# Tuning a minibinder against a cyanobacterial AIG2-like protein

The starting design was an 85-residue minibinder that sat against its target through helix 3, helix 4, the loop between them and a C-terminal tail. The target was a gamma-glutamylcyclotransferase AIG2-like domain-containing protein from Cyanobacteriota.

Target sequence: MRVFVYGTLKPGEYNYQRYCQGKTIAEQSAIALGELFTLPVGYPALIPGEQPVRGFVLTFNDPQILADLDRLEGYSSQNPPNQNEYDRQQIEIWDEANRTLGFAWAYLMSRLQVERLGGVKIASGNWCYSPPLSS

Starting binder: SNLTAEEVLKIIFKELGDILEENGLDTTKYEEAKELFKKGKEIEAVESLAIAAANQLPMEQFAQLVDLMDEFYIKVEGRPMNPPV

The predicted pose of the binder on its target:
Amino acid sequence: MRVFVYGTLKPGEYNYQRYCQGKTIAEQSAIALGELFTLPVGYPALIPGEQPVRGFVLTFNDPQILADLDRLEGYSSQNPPNQNEYDRQQIEIWDEANRTLGFAWAYLMSRLQVERLGGVKIASGNWCYSPPLSS
Amino acid sequence: SNLTAEEVLKIIFKELGDILEENGLDTTKYEEAKELFKKGKEIEAVESLAIAAANQLPMEQFAQLVDLMDEFYIKVEGRPMNPPV
């Protein structure tokens, strides 16, 4: 089971150790297409779009991980889409040589919810935690 | 933990307030959170505290506050505030 991560679950970001470290069987840098936003509350959001977004594909061999992520992301397949914090979708991913890596699960937000949270677009397509005073 | 949601929120206020003061950081969103808390708007208050902390603190300190903010949010909303993506 593969998940494309673009934010706090990336290796080196603040949720990786809590949810991913010691649980993945493979990790590889990857690119997806979308629009990436930083939220003032300190995490990013991905929406559908056509711009390169840099992240990682994480491979897990435990299917319970997806159910755990769904709970943490506020996703249920039983909810109307507007009641989910994030929606879970299969998206195509590529390597850095633009060769397809197939599909992975990803959690996407709606544009409306990004706007409600005050999201700011990240033109580079690469999110990282970065305190403004140290940059 | 055994703490109530309000007790967790008060810990967040104390810890973040100390960090902001000790490092001379911007307190605008922290002060807004205090006003929201006085009005009983605890969800809005913790969101304002997250804004006050995000991108002002080194990642390790921010992550420790995220643990508390998630604990608060789980007690109130049944899910973490800071979804891992």

Helix 3 lay over target Pro40 and Val41, helix 4 ran past target Tyr14 and Arg18, and the connecting loop met target Tyr129. The tail ended in binder Val85, whose backbone paired with target Tyr6 and Gly7.

Every structure and outcome here was computed, with no assay behind it. Each step mutated the best binder so far, called the baseline. Residues belong to the binder unless marked as the target's.

## Helix 4 and the connecting loop

Step 1, Asp67Glu, lengthened a helix 4 acid that formed a salt bridge with target Arg18. The call was that predicted binding stayed flat. Glu67 rested against the arginine without the bridge, which suggests that this charge pair was dispensable. The baseline kept Asp67.

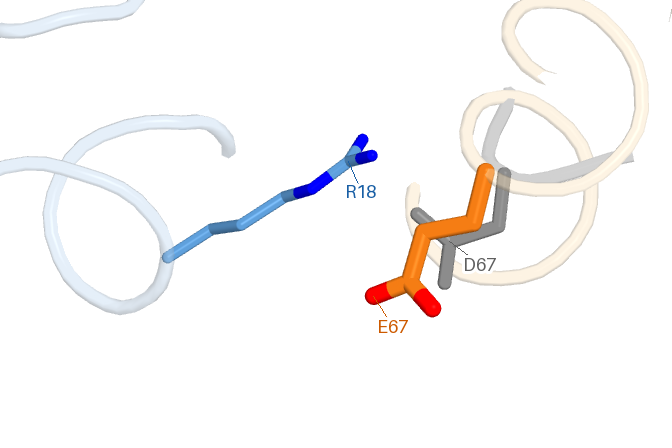
Asp67Glu beside target Arg18, with the old side chain in gray, the new one in orange and target residues in blue. Dashes in these pictures mark polar contacts in a single prediction; the text counts only contacts that most of the models share.

Step 2, Leu57His, changed a loop residue whose backbone hydrogen-bonded to target Tyr129. Modelled binding was severely impaired. The variant could not be placed reliably on the target, so no contacts explain the loss. Possibly the leucine supported the loop's shape in a way the more polar histidine could not.

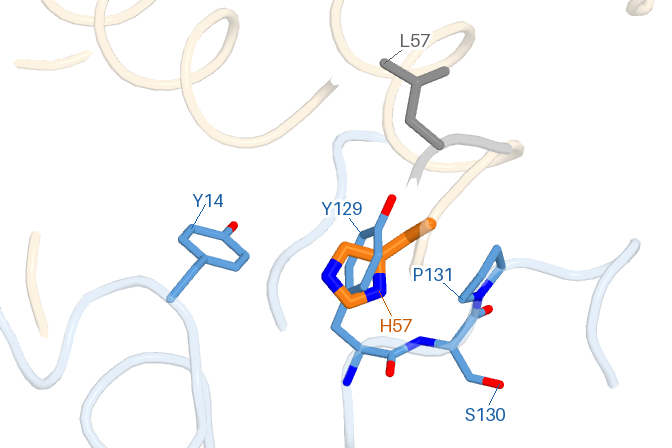
Leu57His laid onto the earlier design's pose, near target Tyr14, Tyr129, Ser130 and Pro131.

Step 3, Ala63Trp, put a large ring where a helix 4 methyl group had touched target Tyr14. This variant showed a loss in predicted affinity. Trp63 reached target Tyr14, Trp127 and Tyr129, but Val66 came off target Tyr14, Met81 left target Val41, and Val85 lost a hydrogen bond to target Thr8. The added bulk probably disturbed the binder's seating.

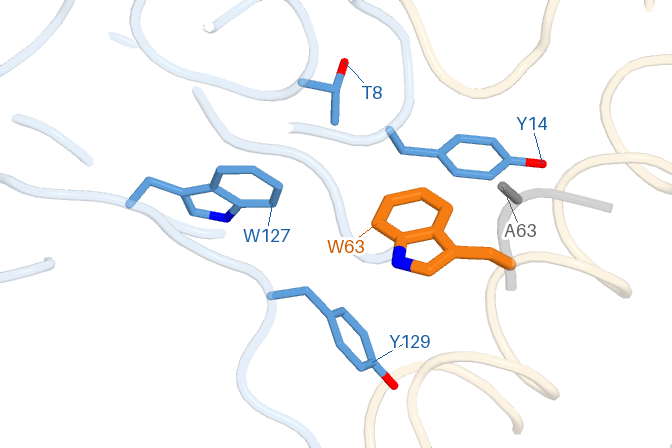
Ala63Trp with target Thr8, Tyr14, Trp127 and Tyr129.

Step 4, Gln56Ser, shortened a loop residue that only grazed target Tyr129 and Pro131 through Leu133. The prediction was affinity-neutral, and the mutation was left behind. Ser56 just brushed target Pro131, and Asn55 lost its backbone hydrogen bond to target Tyr129. The glutamine had apparently contributed little.

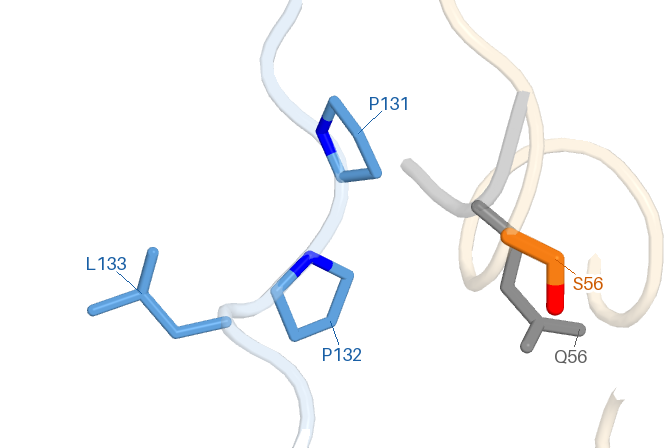
Gln56Ser near target Pro131, Pro132 and Leu133.

## The tail and the end of helix 3

Step 5, Asn82Asp, charged a tail residue that hydrogen-bonded to target Tyr14 and leaned on target Tyr43. Relative to the baseline, it lowered computed affinity. Asp82 hydrogen-bonded to target Tyr14 and Asn15 but gave up target Tyr43, while Met81 lost target Val41. Shielding a carboxylate from water among aromatic rings may have cost more than the hydrogen bonds repaid.

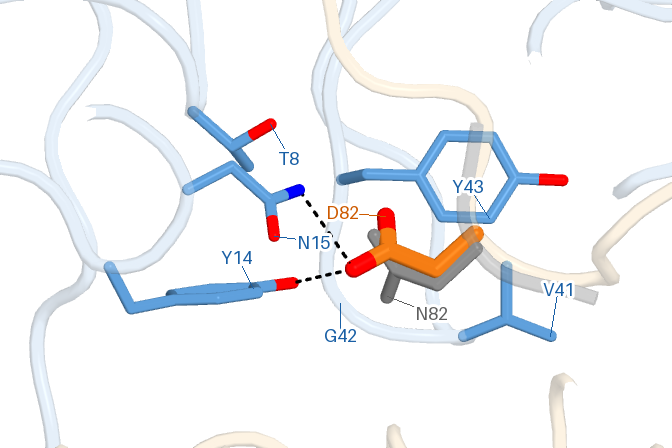
Asn82Asp among target Tyr14, Asn15, Val41 and Tyr43.

Step 6 was Ala54Asn+Gln56Asn. Ala54 on helix 3 had skimmed target Pro40 through Gly42 and Tyr129, and Gln56 had its glancing contacts around target Pro131. Predicted binding came out flat, so neither mutation was kept. Asn54 hydrogen-bonded to the backbone of target Pro40 and touched target Gly42, while Asn56 found no lasting partner. Glu47 gained a salt bridge to target Arg116, but Asp70 lost its bridge to target Arg18 and Asn55 its bond to target Tyr129. The gains and losses may have cancelled.

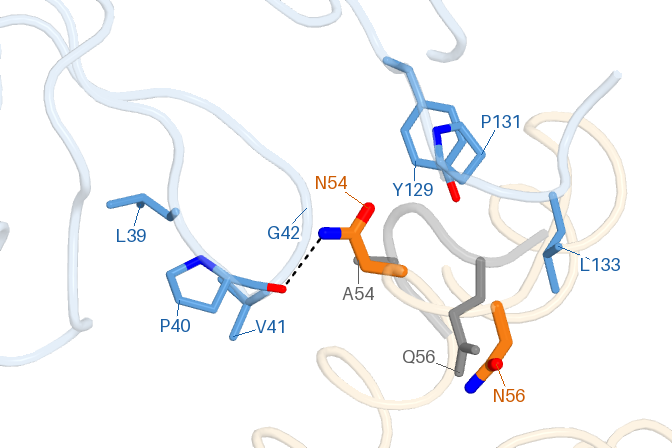
Ala54Asn+Gln56Asn with target Pro40, Val41, Gly42, Tyr129 and Pro131.

Step 7, Pro84Tyr, replaced a tail proline nestled among target Leu9, Asn15, Tyr19, Leu72 and Glu73. Modelled binding was preserved, and the baseline stood. Tyr84 kept most of that packing and met target Glu73 through a backbone hydrogen bond. The site seemed able to accommodate a larger ring without rewarding it.

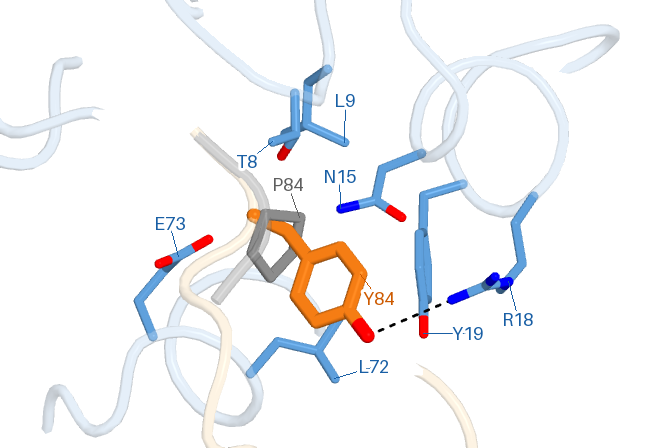
Pro84Tyr surrounded by target Leu9, Asn15, Tyr19, Leu72 and Glu73.

Step 8, Asn55Thr, changed the end of helix 3, where asparagine touched target Ser130 and made a backbone hydrogen bond to target Tyr129. The variant gained predicted affinity and became the baseline. Thr55 lay against target Pro132 and Leu133 and paired backbones with the latter. Gln56 also reached target Leu133, the Ala54 backbone bonded to target Tyr129, and Glu47 bridged to target Arg116. Threonine's methyl group plausibly suited the nonpolar stretch near the target's C-terminus and helped draw it in.

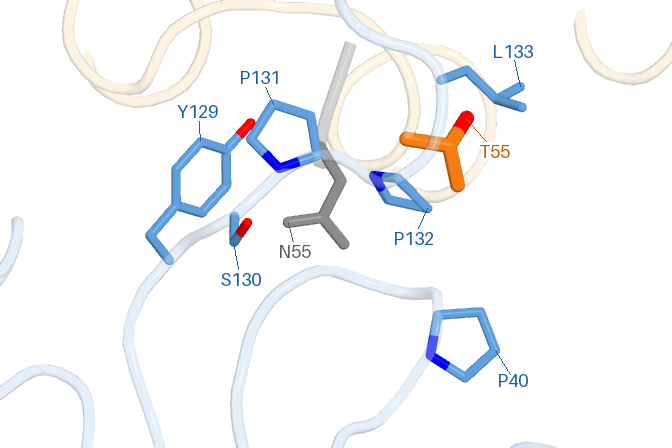
Asn55Thr alongside target Tyr129 through Leu133.

## Helix faces and tail packing

Step 9, Ala63Gly, removed the side chain from a residue whose backbone now hydrogen-bonded to target Arg18. The mutation was predicted to be affinity-reducing. That bond survived, so the contacts offer no explanation, though glycine's flexibility may have loosened helix 4. Taken with the tryptophan result, this suggests a position suited to a small helix former.

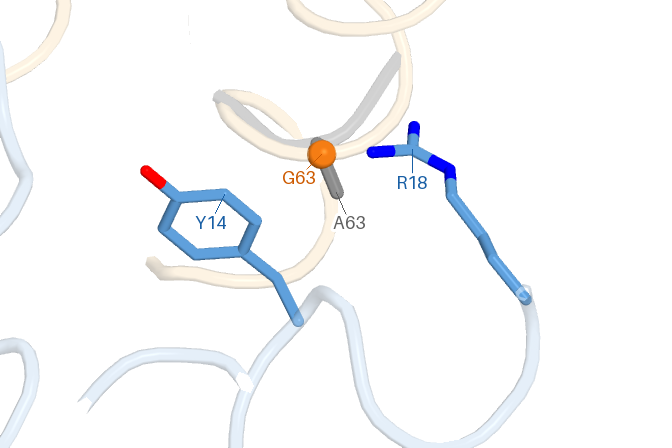
Ala63Gly next to target Tyr14 and Arg18.

Step 10, Glu47Asn, replaced the helix 3 acid that paired with target Arg116. Expected affinity fell below the baseline. Asn47 lost the salt bridge and made only faint contact with target Val41. In the tail, Pro83 traded a backbone hydrogen bond to target Thr8 for packing against target Glu73. Either the missing charge or asparagine's poor fit to helices could have been responsible.

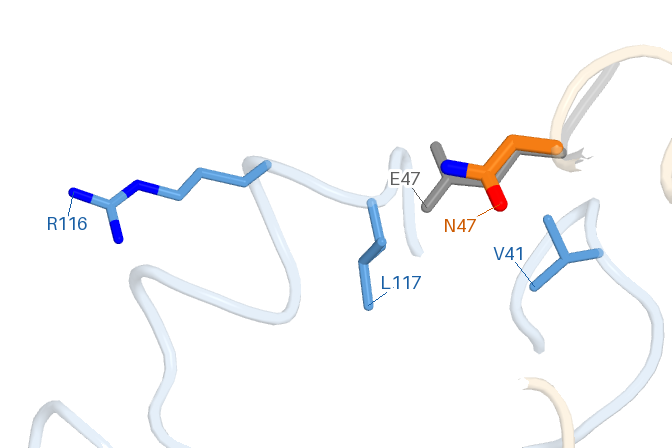
Glu47Asn with target Val41, Arg116 and Leu117.

Step 11, Glu47Val, exchanged the same partner of target Arg116 for a nonpolar residue. The computed call for binding was flat, and Glu47 stayed. Val47 also lacked the bridge and scarcely reached target Val41, and Pro83 made the same trade. Losing the bridge therefore could not by itself explain the previous step, and something particular to asparagine seemed more likely.

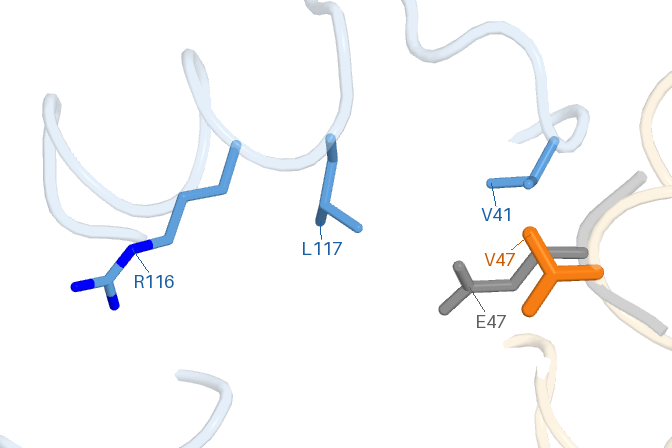
Glu47Val with target Val41, Arg116 and Leu117.

Step 12 was Ala54Met+Pro83Trp. The Ala54 backbone had bonded to target Tyr129, while Pro83 had bonded to target Thr8 and sat against target Tyr43 and Tyr86. Predicted binding was heavily impaired, and no trustworthy bound arrangement emerged. Crowding at either site, or loss of the proline's rigidity, could have done it, but neither mutation was tested alone.

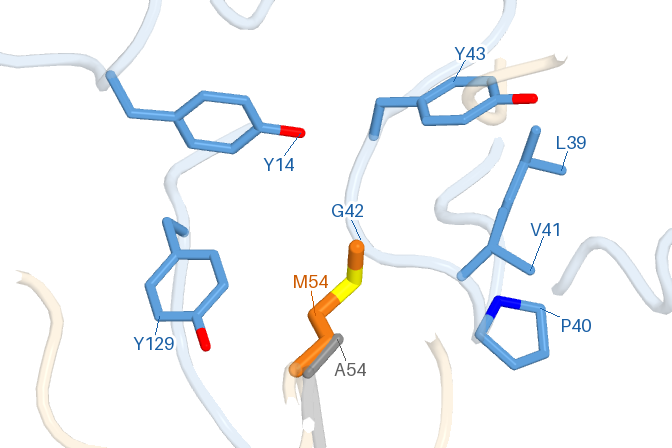
Ala54Met laid onto the earlier design's pose, near target Pro40, Val41, Gly42 and Tyr129.

Step 13, Phe62Trp, enlarged a helix 4 ring lodged against target Tyr14, Gly42 and Tyr129. The variant lost modelled affinity. Trp62 retained both tyrosines, added a hydrogen bond to target Tyr14 and touched target Val41 in place of Gly42, while Pro83 lost its bond to target Thr8. These contacts do not clearly account for the drop, although the larger indole may have fitted less comfortably.

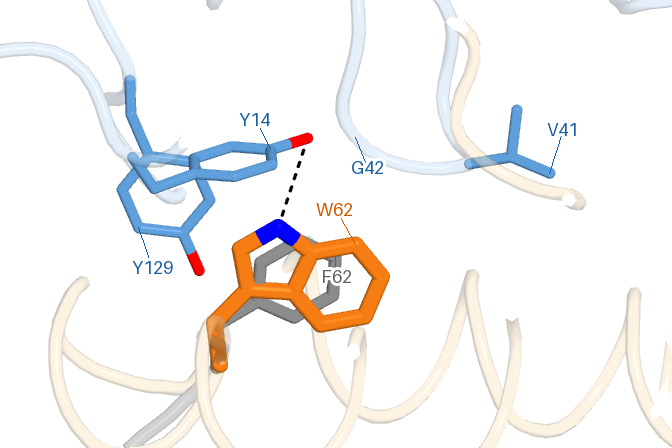
Phe62Trp among target Tyr14, Val41, Gly42 and Tyr129.

Step 14, Asn82Phe, returned to the tail asparagine, which by then touched target Tyr14 and Tyr43, hydrogen-bonded to the former and made a backbone bond to target Asn15. The prediction was affinity-enhancing, and Phe82 joined Thr55 in the baseline. It gave up the side-chain hydrogen bond but kept both tyrosines and the backbone bond. Since aspartate had fared worse here, this aromatic patch probably valued nonpolar surface over polar bonding.

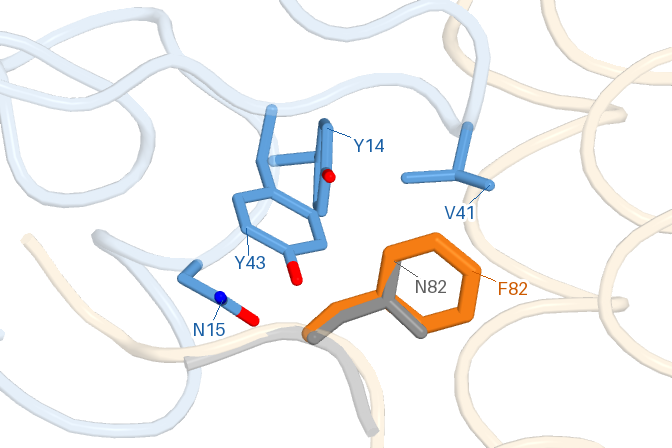
Asn82Phe with target Tyr14, Asn15, Val41 and Tyr43.

Step 15, Pro80Leu, changed a tail proline resting on target Leu72. Against the new baseline, it lowered predicted affinity. Leu80 kept that contact and added target Tyr19, but the salt bridges from Glu47 to target Arg116 and from Asp70 to target Arg18 disappeared. Proline may have held the tail in a shape that let the helices sit well too.

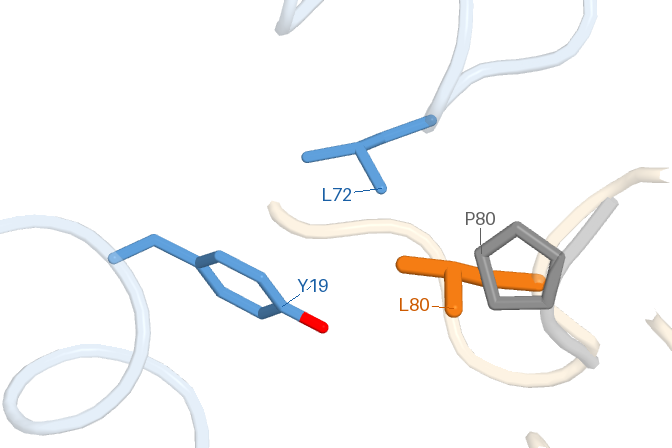
Pro80Leu beside target Tyr19 and Leu72.

Step 16 was Thr55Met+Met81Phe. In this baseline, Thr55 touched target Pro132, and Met81 hardly reached target Tyr43. Predicted binding went up, and both mutations were kept. Met55 covered target Pro132 and Leu133 and paired backbones with the latter, while Phe81 settled on target Val41. Ala54 lost its bond to target Tyr129. Added hydrophobic packing was the likely benefit, but the credit cannot be divided between the mutations.

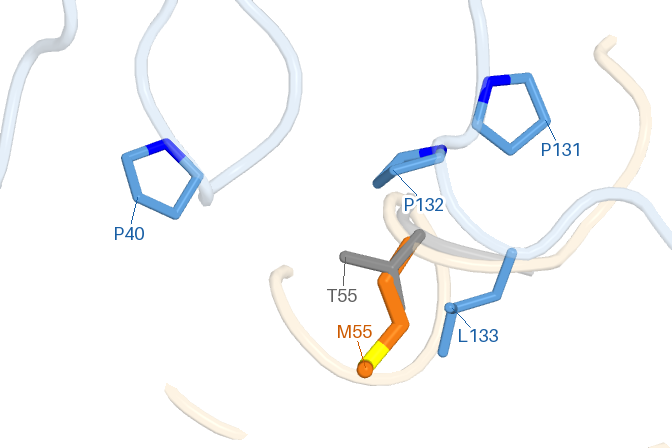
Thr55Met near target Pro40, Pro131, Pro132 and Leu133.

## The whole interface

The best design carried Asn55Met+Met81Phe+Asn82Phe. It was predicted to bind far better than the start, with a confidently modelled interface.

Final binder: SNLTAEEVLKIIFKELGDILEENGLDTTKYEEAKELFKKGKEIEAVESLAIAAAMQLPMEQFAQLVDLMDEFYIKVEGRPFFPPV

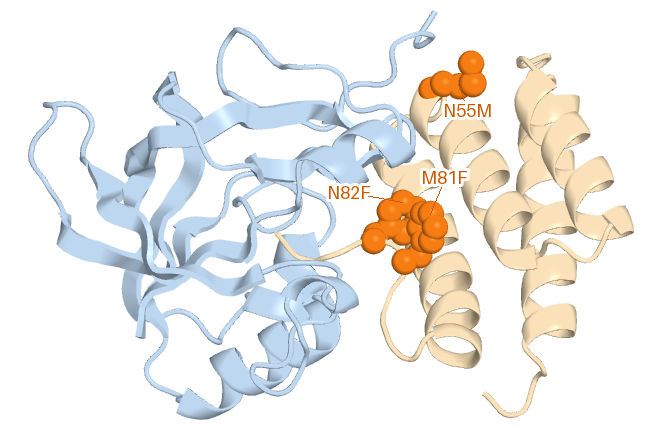
The final complex, with the target in pale blue, the binder in pale orange and the side chains that differ from the start as orange spheres.

The predictions favor a binder that covers this target's aromatic and nonpolar patches with side chains of matching size. On the helices, that means Ala50 and Ile51 over target Val41, and Met59, Phe62 and Val66 around target Tyr14, with alanine at 63. Position 55 does well with threonine or, alongside Phe81, methionine facing target Pro132 and Leu133. In the tail, they favor phenylalanine at 82 against target Tyr14 and Tyr43, proline at 80, and the Val85 backbone paired with target Gly7 through Leu9.

The salt bridges from positions 47 and 67 appear negotiable, and positions 56 and 84 tolerate some change. The predictions argue against histidine at 57, tryptophan at 62 or 63, glycine at 63, asparagine at 47, leucine at 80, aspartate at 82, and enlarging 54 and 83 together. Several of those mutations added local contacts while others vanished elsewhere, so each new contact is best judged together with the rest of the interface.